Changing an antibody Fv against the regulatory protein MunI

A phenylalanine stands out from a largely polar site on the regulatory protein MunI of Capnocytophaga, sharing a helix with acidic residues just ahead of a short loop. The binder is an antibody Fv, with a heavy chain (HC) and a light chain (LC) numbered sequentially along each. Every structure and outcome here comes from computation, not from measurement.

Target, possibly a single domain of the protein: MNYLTKIKKIRLEKKISQEDIAFQLGISQSAYAKIETGKQKLSAEQLIKISKILSIDLKELSDSSS

Starting design: VH: QVQLKESGPGLVAPSQSLSITCTVSGFSLTSYQVHWVRQPPGKGLEWLGVIYTKGRTAYNSALMSRLSINRDNSKSQVFLKLNSLQTDDTAIYYCARPLSKEIDALAYWGQGTLVTVSA VL: DIQMTQSPASLSASVGETVTITCRASENINDDLAWYQHKQGKSPQLLVYNADSLAEGVPSRFSGSGSGTQFSLKINSLQPEDFGSYYCQHVLSIVWTFGGGTKLEIK

Predicted starting complex, target first:
Amino acid sequence: MNYLTKIKKIRLEKKISQEDIAFQLGISQSAYAKIETGKQKLSAEQLIKISKILSIDLKELSDSSS
Amino acid sequence: QVQLKESGPGLVAPSQSLSITCTVSGFSLTSYQVHWVRQPPGKGLEWLGVIYTKGRTAYNSALMSRLSINRDNSKSQVFLKLNSLQTDDTAIYYCARPLSKEIDALAYWGQGTLVTVSA
Amino acid sequence: DIQMTQSPASLSASVGETVTITCRASENINDDLAWYQHKQGKSPQLLVYNADSLAEGVPSRFSGSGSGTQFSLKINSLQPEDFGSYYCQHVLSIVWTFGGGTKLEIK
């Protein structure tokens, strides 16, 4: 499971919409939708913010390779 | 059929408040954002703000101290309020909806309502 | 806020000509850009979203291109109904910005 799939899973478990997380990131819902599907690149700054919003330990995301 | 229609006061004096109603049909305000855009005479389009599906709002940075967007989901209405009017707030005001839940480009527009701010 | 610089501000062309309008963003907006047509007395109409995706019902003579900070709208074989104003808009951040517009007039 790649790290974007883990982010999506955790967001859904916490019942946070794409619109809500996009708002907290300061971007549009469509921009976030593209990030989450891998159609748009995720910056390191965005990853740090997502980890704070979703309360994810970044180490857990880096361990998501096969 | 997605439709949006603006209803505004026409003529308003400076220093007063502007209130415009956007009445929507063919979709729920809990399913789609609604945006506000205006065009002053002889000038370009200016984005004003948005109300999200859960009622959060965001505003144009230059106007945020004077601007509020609210809604009544049961009446399918979105309200724009602009306080402390100046003559350069004269414009055609539009409400608009994104193409889809994943594409924010504004595909559905009201016909617009002209508001003139004049002493 | 992200600024959108659109050029030219006005353009004269004849029916049948091909024209190109450009839009530059002050910072990288990926492909989060839309193009609109706005004719006097009518509401704006979406032409292109995601920089190069044509909206439903828009003639194929319109095409969008670009990414990052540089974008273009091309109109092949202009028709009489294509005269009007054109605006780019970024939809990357929470605060949106239109370009200044391009008025396309008949020569």
């Amino acid at each position: 499971m790649n790290y974007l799939t883990k982010i999506k899973k955790i967001r859904l478990e916490k019942k946070i919409s794409q619109e809500d997380i996009a708002f907290q990131l300061g971007i549009s819902q469509s921009a976030y939708a593209k990030i989450e599907t891998g159609k748009q690149k995720l910056s390191a700054e965005q990853l740090i913010k997502i980890s704070k919003i979703l309360s994810i330990d970044l180490k857990e995301l880096s361990d998501s390779s096969s | 059929q997605v439709q949006l229609k603006e209803s505004g006061p026409g003529l308003v004096a400076p220093s007063q408040s502007l209130s415009i109603t956007c009445t929507v049909s063919g979709f729920s305000l809990t399913s789609y954002q609604v945006h506000w855009v205006r065009q002053p005479p002889g000038k370009g389009l200016e984005w004003l703000g948005v109300i999200y599906t859960k009622g959060r709002t965001a505003y144009n940075s230059a106007l945020m101290s004077r601007l509020s967007i609210n809604r009544d989901n049961s009446k399918s209405q979105v309200f724009l309020k602009l306080n402390s009017l100046q003559t350069d707030d004269t414009a055609i005001y539009y409400c608009a909806r994104p193409l889809s839940k994943e594409i924010d480009a504004l595909a559905y527009w009201g016909q617009g309502t002209l508001v003139t701010v004049s002493a | 806020d992200i600024q959108m610089t659109q050029s030219p501000a006005s353009l004269s062309a004849s029916v049948g000509e091909t024209v190109t309008i450009t839009c530059r963003a002050s910072e990288n907006i990926n492909d989060d850009l839309a193009w609109y047509q706005h004719k006097q007395g009518k509401s704006p109409q979406l032409l292109v979203y995601n920089a190069d995706s044509l909206a439903e019902g828009v003639p194929s003579r319109f095409s969008g291109s670009g990414s990052g900070t540089q974008f273009s709208l091309k109109i092949n074989s202009l028709q009489p109904e294509d005269f009007g104003s054109y605006y780019c808009q970024h939809v990357l951040s929470i605060v949106w910005t239109f370009g200044g517009g391009t008025k396309l007039e008949i020569k």

Residues marked HC or LC belong to the binder. At the start, HC Q33, Y52, T53, K54 and R56 gather around target E19, D20 and F23. Both CDR3 loops meet the target stretch from G26 to S30, while LC N30, D31, D32 and N50 face target K34 and Q40. Each design is made from, and compared with, the best design so far.

1. What Y to W at HC position 52 and S to Y at LC position 93 produce is essentially unaltered predicted binding. In CDR-H2, the larger ring keeps target E19 and F23 and reaches A22. In CDR-L3, tyrosine rests on target I27, which serine only grazed, but LC I94 loses its backbone hydrogen bond to target G26. Gains and loss may cancel, and neither change is kept.

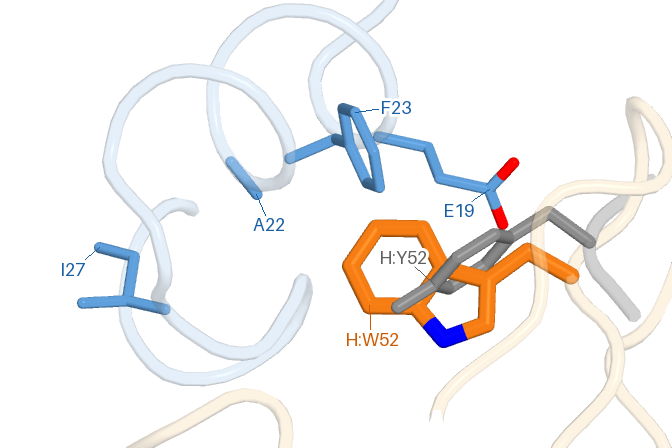
HC Y52W near target E19, A22, F23 and I27, with the old side chain gray, the new one orange and target residues blue. Throughout, dashed lines are the polar contacts of just the one model drawn; the description keeps to bonds found in a majority of the models.

2. Introducing I to L at HC position 103 is expected to leave binding intact. Both isomers merely brush target S30 from CDR-H3, so their different branching probably matters little. Isoleucine stays.

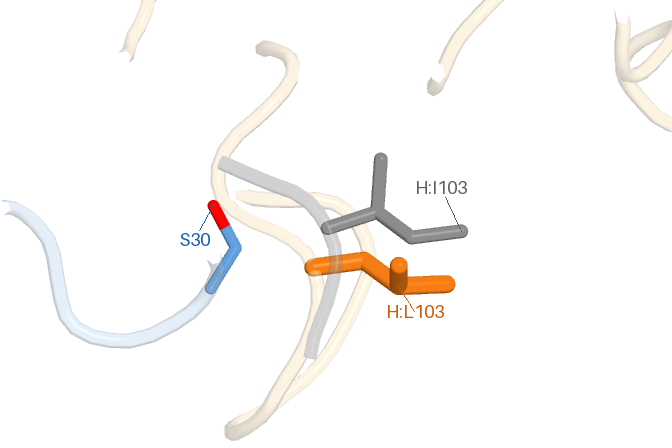
HC I103L beside target S30.

3. Swapped into the best design so far, T to A at HC position 53 and D to Y at LC position 31 severely impair predicted binding. No reliable complex emerges. Threonine hydrogen-bonded to target E19 through both side chain and backbone, and aspartate formed a salt bridge with target K34. Alanine lacks the hydroxyl and tyrosine the charge, so either could be responsible. Both are dropped.

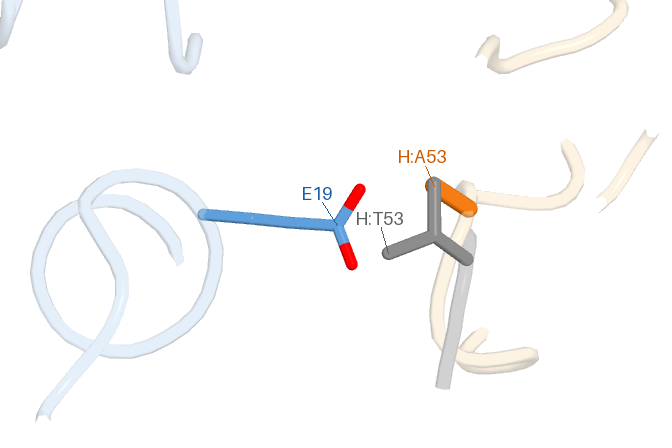
HC T53A beside target E19.

4. With K to T at HC position 101, modelled binding is preserved. This CDR-H3 residue hydrogen-bonds to target Q29 through its backbone, which threonine supplies as well as lysine does. Lysine remains.

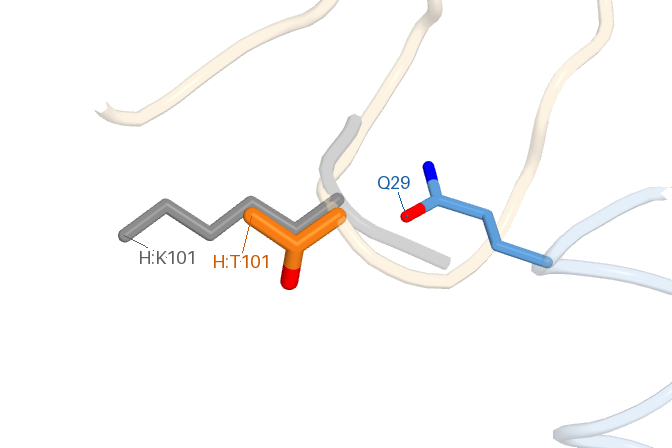
HC K101T beside target Q29.

5. For V to D at LC position 91, predicted binding improves over the best design so far. The backbone hydrogen bond from this CDR-L3 residue to target S28 persists, while HC D104 trades a hydrogen bond to target S28 for one to Q29. Aspartate may suit these polar surroundings better than valine, though the contacts offer no clear explanation. The change is carried forward.

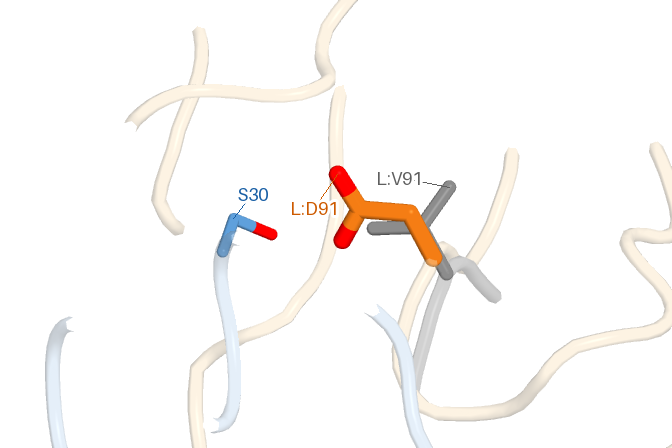
LC V91D near target S30.

6. If D to P at HC position 104 and L to V at LC position 92 were made, binding would be expected to suffer badly. The model finds no convincing placement. HC D104 hydrogen-bonded to the backbone of target Q29 and S30 and to the Q29 side chain, which a proline ring cannot do. LC L92 paired its backbone with that of target S28, and a branched valine might disturb this. The effects cannot be separated, and both changes are discarded.

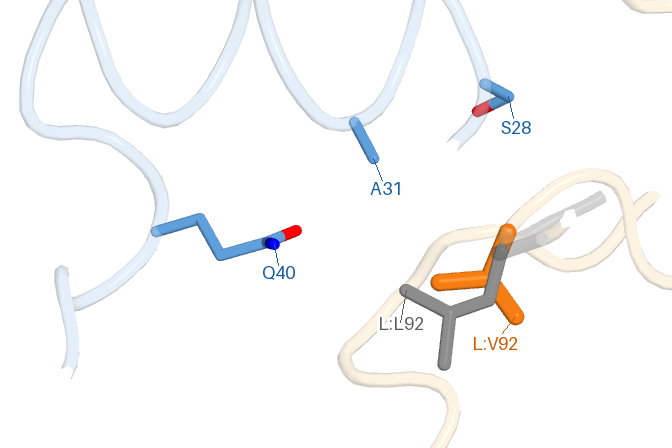
LC L92V near target S28, A31 and Q40.

7. What Y to W at HC position 52 produces on its own is about the same predicted binding. Tryptophan again adds target A22 to E19 and F23. LC I94 comes to lie against target I27, while HC D104 loses its hydrogen bond to the target Q29 side chain. Tyrosine seems to cover this patch adequately, and it stays.

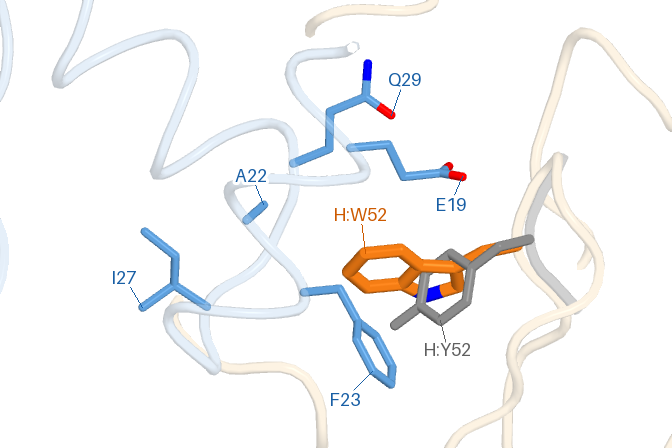
HC Y52W among target E19, A22, F23, I27 and Q29.

8. Introducing Y to F at HC position 52 and D to H at HC position 104 is predicted to lower binding sharply. No dependable structure results. Phenylalanine retains the ring that lay against target E19 and F23, whereas histidine replaces the carboxylate at target Q29 and S30. The latter looks more disruptive, but this pair cannot establish that. Neither is kept.

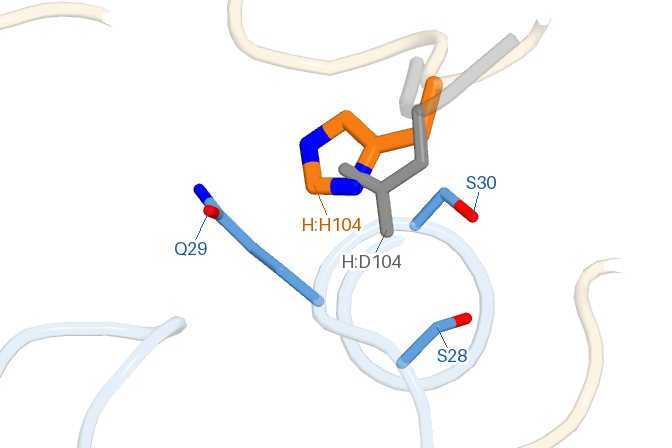
HC D104H near target S28, Q29 and S30.

9. Swapped in alone, D to H at HC position 104 greatly impairs modelled binding. Again there is no credible complex, so this change is enough to account for design 8. Target S28 to S30 lie at the start of a helix, where free backbone NH groups typically welcome a small, negative hydrogen-bond acceptor. Histidine is probably too bulky and lacks that charge, so aspartate stays.

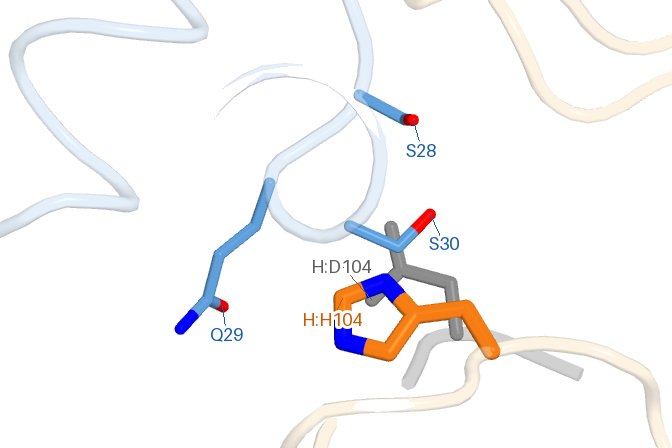
HC D104H facing target S28, Q29 and S30.

10. With S to Y at LC position 93 and I to R at LC position 94, predicted binding is enhanced. Tyrosine turns a glancing contact into packing against target I27. Arginine lies along target F23 and G26, as isoleucine did, and adds a hydrogen bond to the F23 backbone. Its long stem and polar tip plausibly suit a helix end with exposed carbonyls. LC Y93 came with no net gain in design 1, which hints at the arginine, but neither change is tested alone. Both are carried forward.

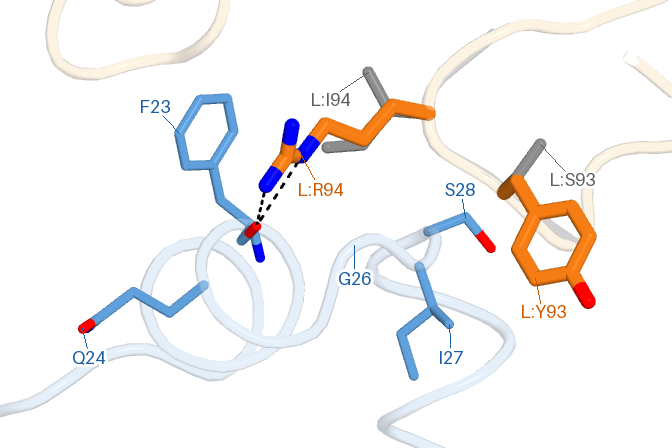
LC I94R and S93Y near target F23, Q24, G26, I27 and S28.

11. For K to D at HC position 101, computed binding stays much as it is. Lysine is only marginally in contact with target Q29 here, and aspartate just skims Q18 and Q29. Even a charge reversal seems to pass unnoticed, and the change is not adopted.

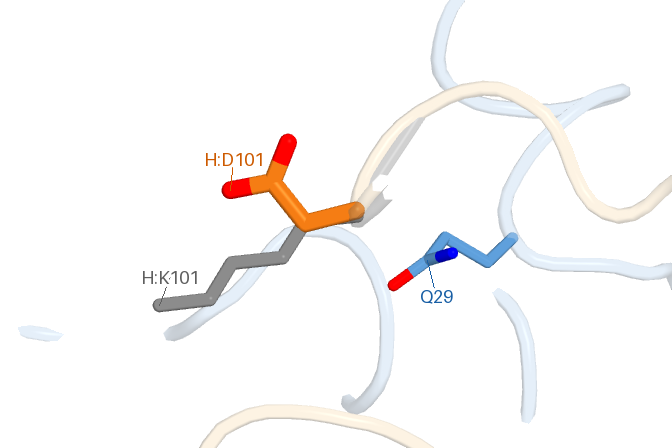
HC K101D beside target Q29.

12. If K to R at HC position 54 were made, predicted binding would probably be untouched. This CDR-H2 residue keeps its salt bridge with target D20, although arginine packs less against it. Either positive group appears to serve, and lysine stays.

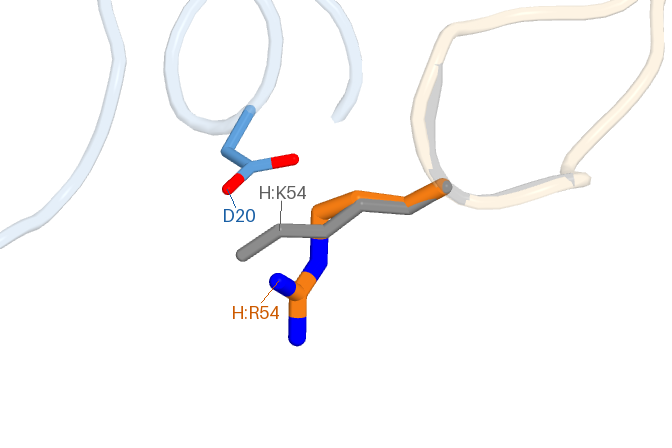
HC K54R beside target D20.

13. What N to Y at LC position 30 and D to N at LC position 32 produce is tighter predicted binding. In CDR-L1, tyrosine offers target Q40 a broader surface than asparagine did. At position 32, a salt bridge with target K34 gives way to hydrogen bonds with both K34 and Q40. An amide can donate as well as accept, and LC D31 still supplies a negative charge, so the trade may cost little. The credit belongs to the pair, and both are carried forward.

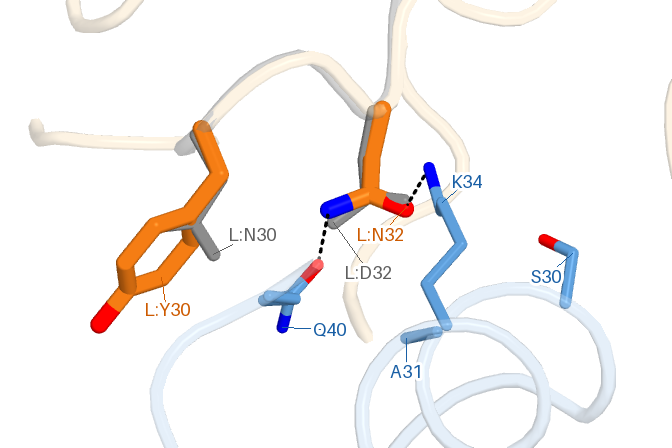
LC D32N and N30Y near target S30, A31, K34 and Q40.

14. Introducing Y to W at HC position 52 and K to D at HC position 101 should, by prediction, leave binding about level. Tryptophan extends from target E19 and F23 to A22 and S28, and aspartate keeps the backbone hydrogen bond to target Q29. HC D104, however, stops packing against that glutamine. The wider footprint again brings no net benefit, and neither change is kept.

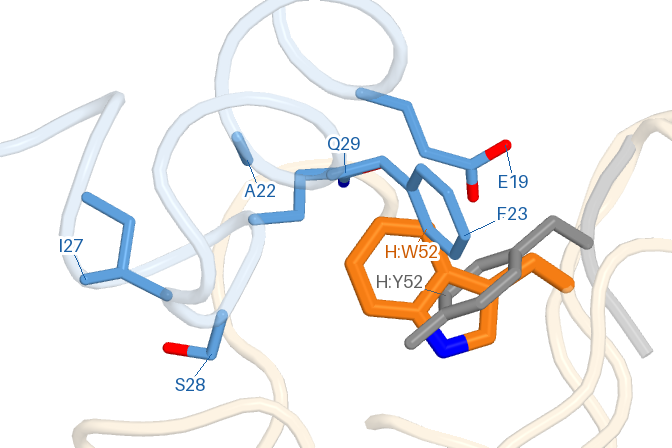
HC Y52W among target E19, A22, F23, I27, S28 and Q29.

15. Swapped into the best design so far, S to P at HC position 28 and K to D at HC position 101 do not appreciably alter predicted binding. Position 28, in CDR-H1, makes no lasting contact with the target as either residue. Position 101 still holds target Q29 through its backbone. Both changes are set aside.

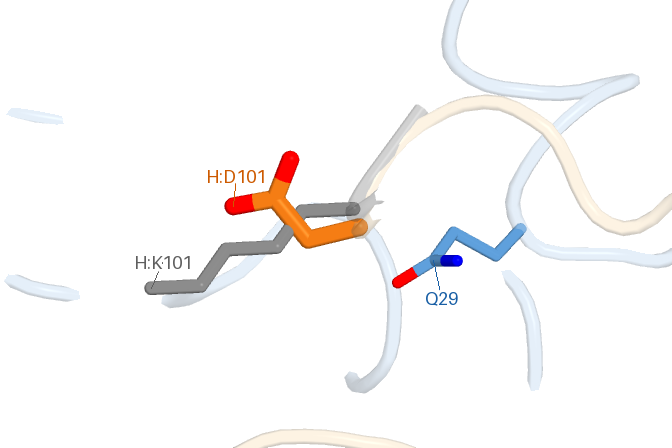
HC K101D next to target Q29.

16. With K to R at HC position 54, now on the updated light chain, modelled binding is preserved. This time arginine retains both the salt bridge and the packing with target D20. It seems to duplicate what lysine already does, so lysine remains.

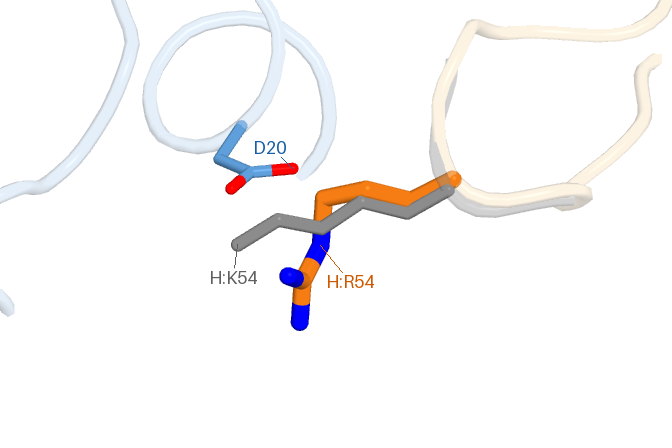
HC K54R next to target D20.

17. For Y to W at HC position 52 and D to E at HC position 104, predicted binding deteriorates. Tryptophan touches target E19 and F23, as tyrosine did. Glutamate still bonds to target S30 and the backbone of Q29 and S30, but exchanges the Q29 side chain for S28. LC L92 gains a backbone hydrogen bond to target S28, while HC Q33 loses its bond to target E19 and LC N50 its packing on target K34. Since tryptophan was tolerated before, the likelier cause is the longer acid nudging the interface out of register. Neither change is kept.

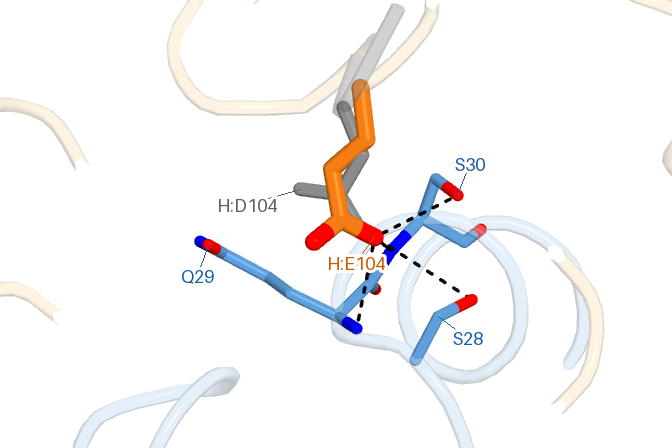
HC D104E near target S28, Q29 and S30.

Design 13 is the best overall, combining LC N30Y, D32N, V91D, S93Y and I94R with the original HC. It is predicted to bind far better than the starting design, with moderate confidence in the modelled interface.

Final design: VH: QVQLKESGPGLVAPSQSLSITCTVSGFSLTSYQVHWVRQPPGKGLEWLGVIYTKGRTAYNSALMSRLSINRDNSKSQVFLKLNSLQTDDTAIYYCARPLSKEIDALAYWGQGTLVTVSA VL: DIQMTQSPASLSASVGETVTITCRASENIYDNLAWYQHKQGKSPQLLVYNADSLAEGVPSRFSGSGSGTQFSLKINSLQPEDFGSYYCQHDLYRVWTFGGGTKLEIK

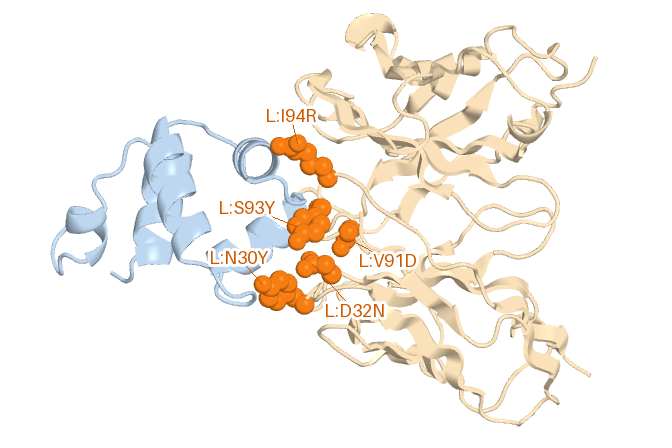
The whole final complex, with the target pale blue, the binder pale orange and side chains that differ from the start as orange spheres.

For this target, the predictions favor a short acid at HC 104, facing target Q29 and S30. Along the target's acidic helix, they favor keeping HC Q33 and T53 as hydrogen-bond partners for E19, a positive residue at HC 54 for D20, and an aromatic ring at HC 52 against F23, where tyrosine suffices.

On the LC, they favor D91, with its backbone and that of L92 bonded to target S28, followed by Y93 against target I27 and R94 at the F23 backbone. Target K34 and Q40 appear best served by a ring at LC 30, an acid at LC 31 and amides at LC 32 and 50.

The substitutions tried at HC 28, 101 and 103 offer no predicted gain. Avoid histidine at HC 104, be wary of proline or glutamate there, and do not remove the HC T53 hydroxyl and LC D31 charge together.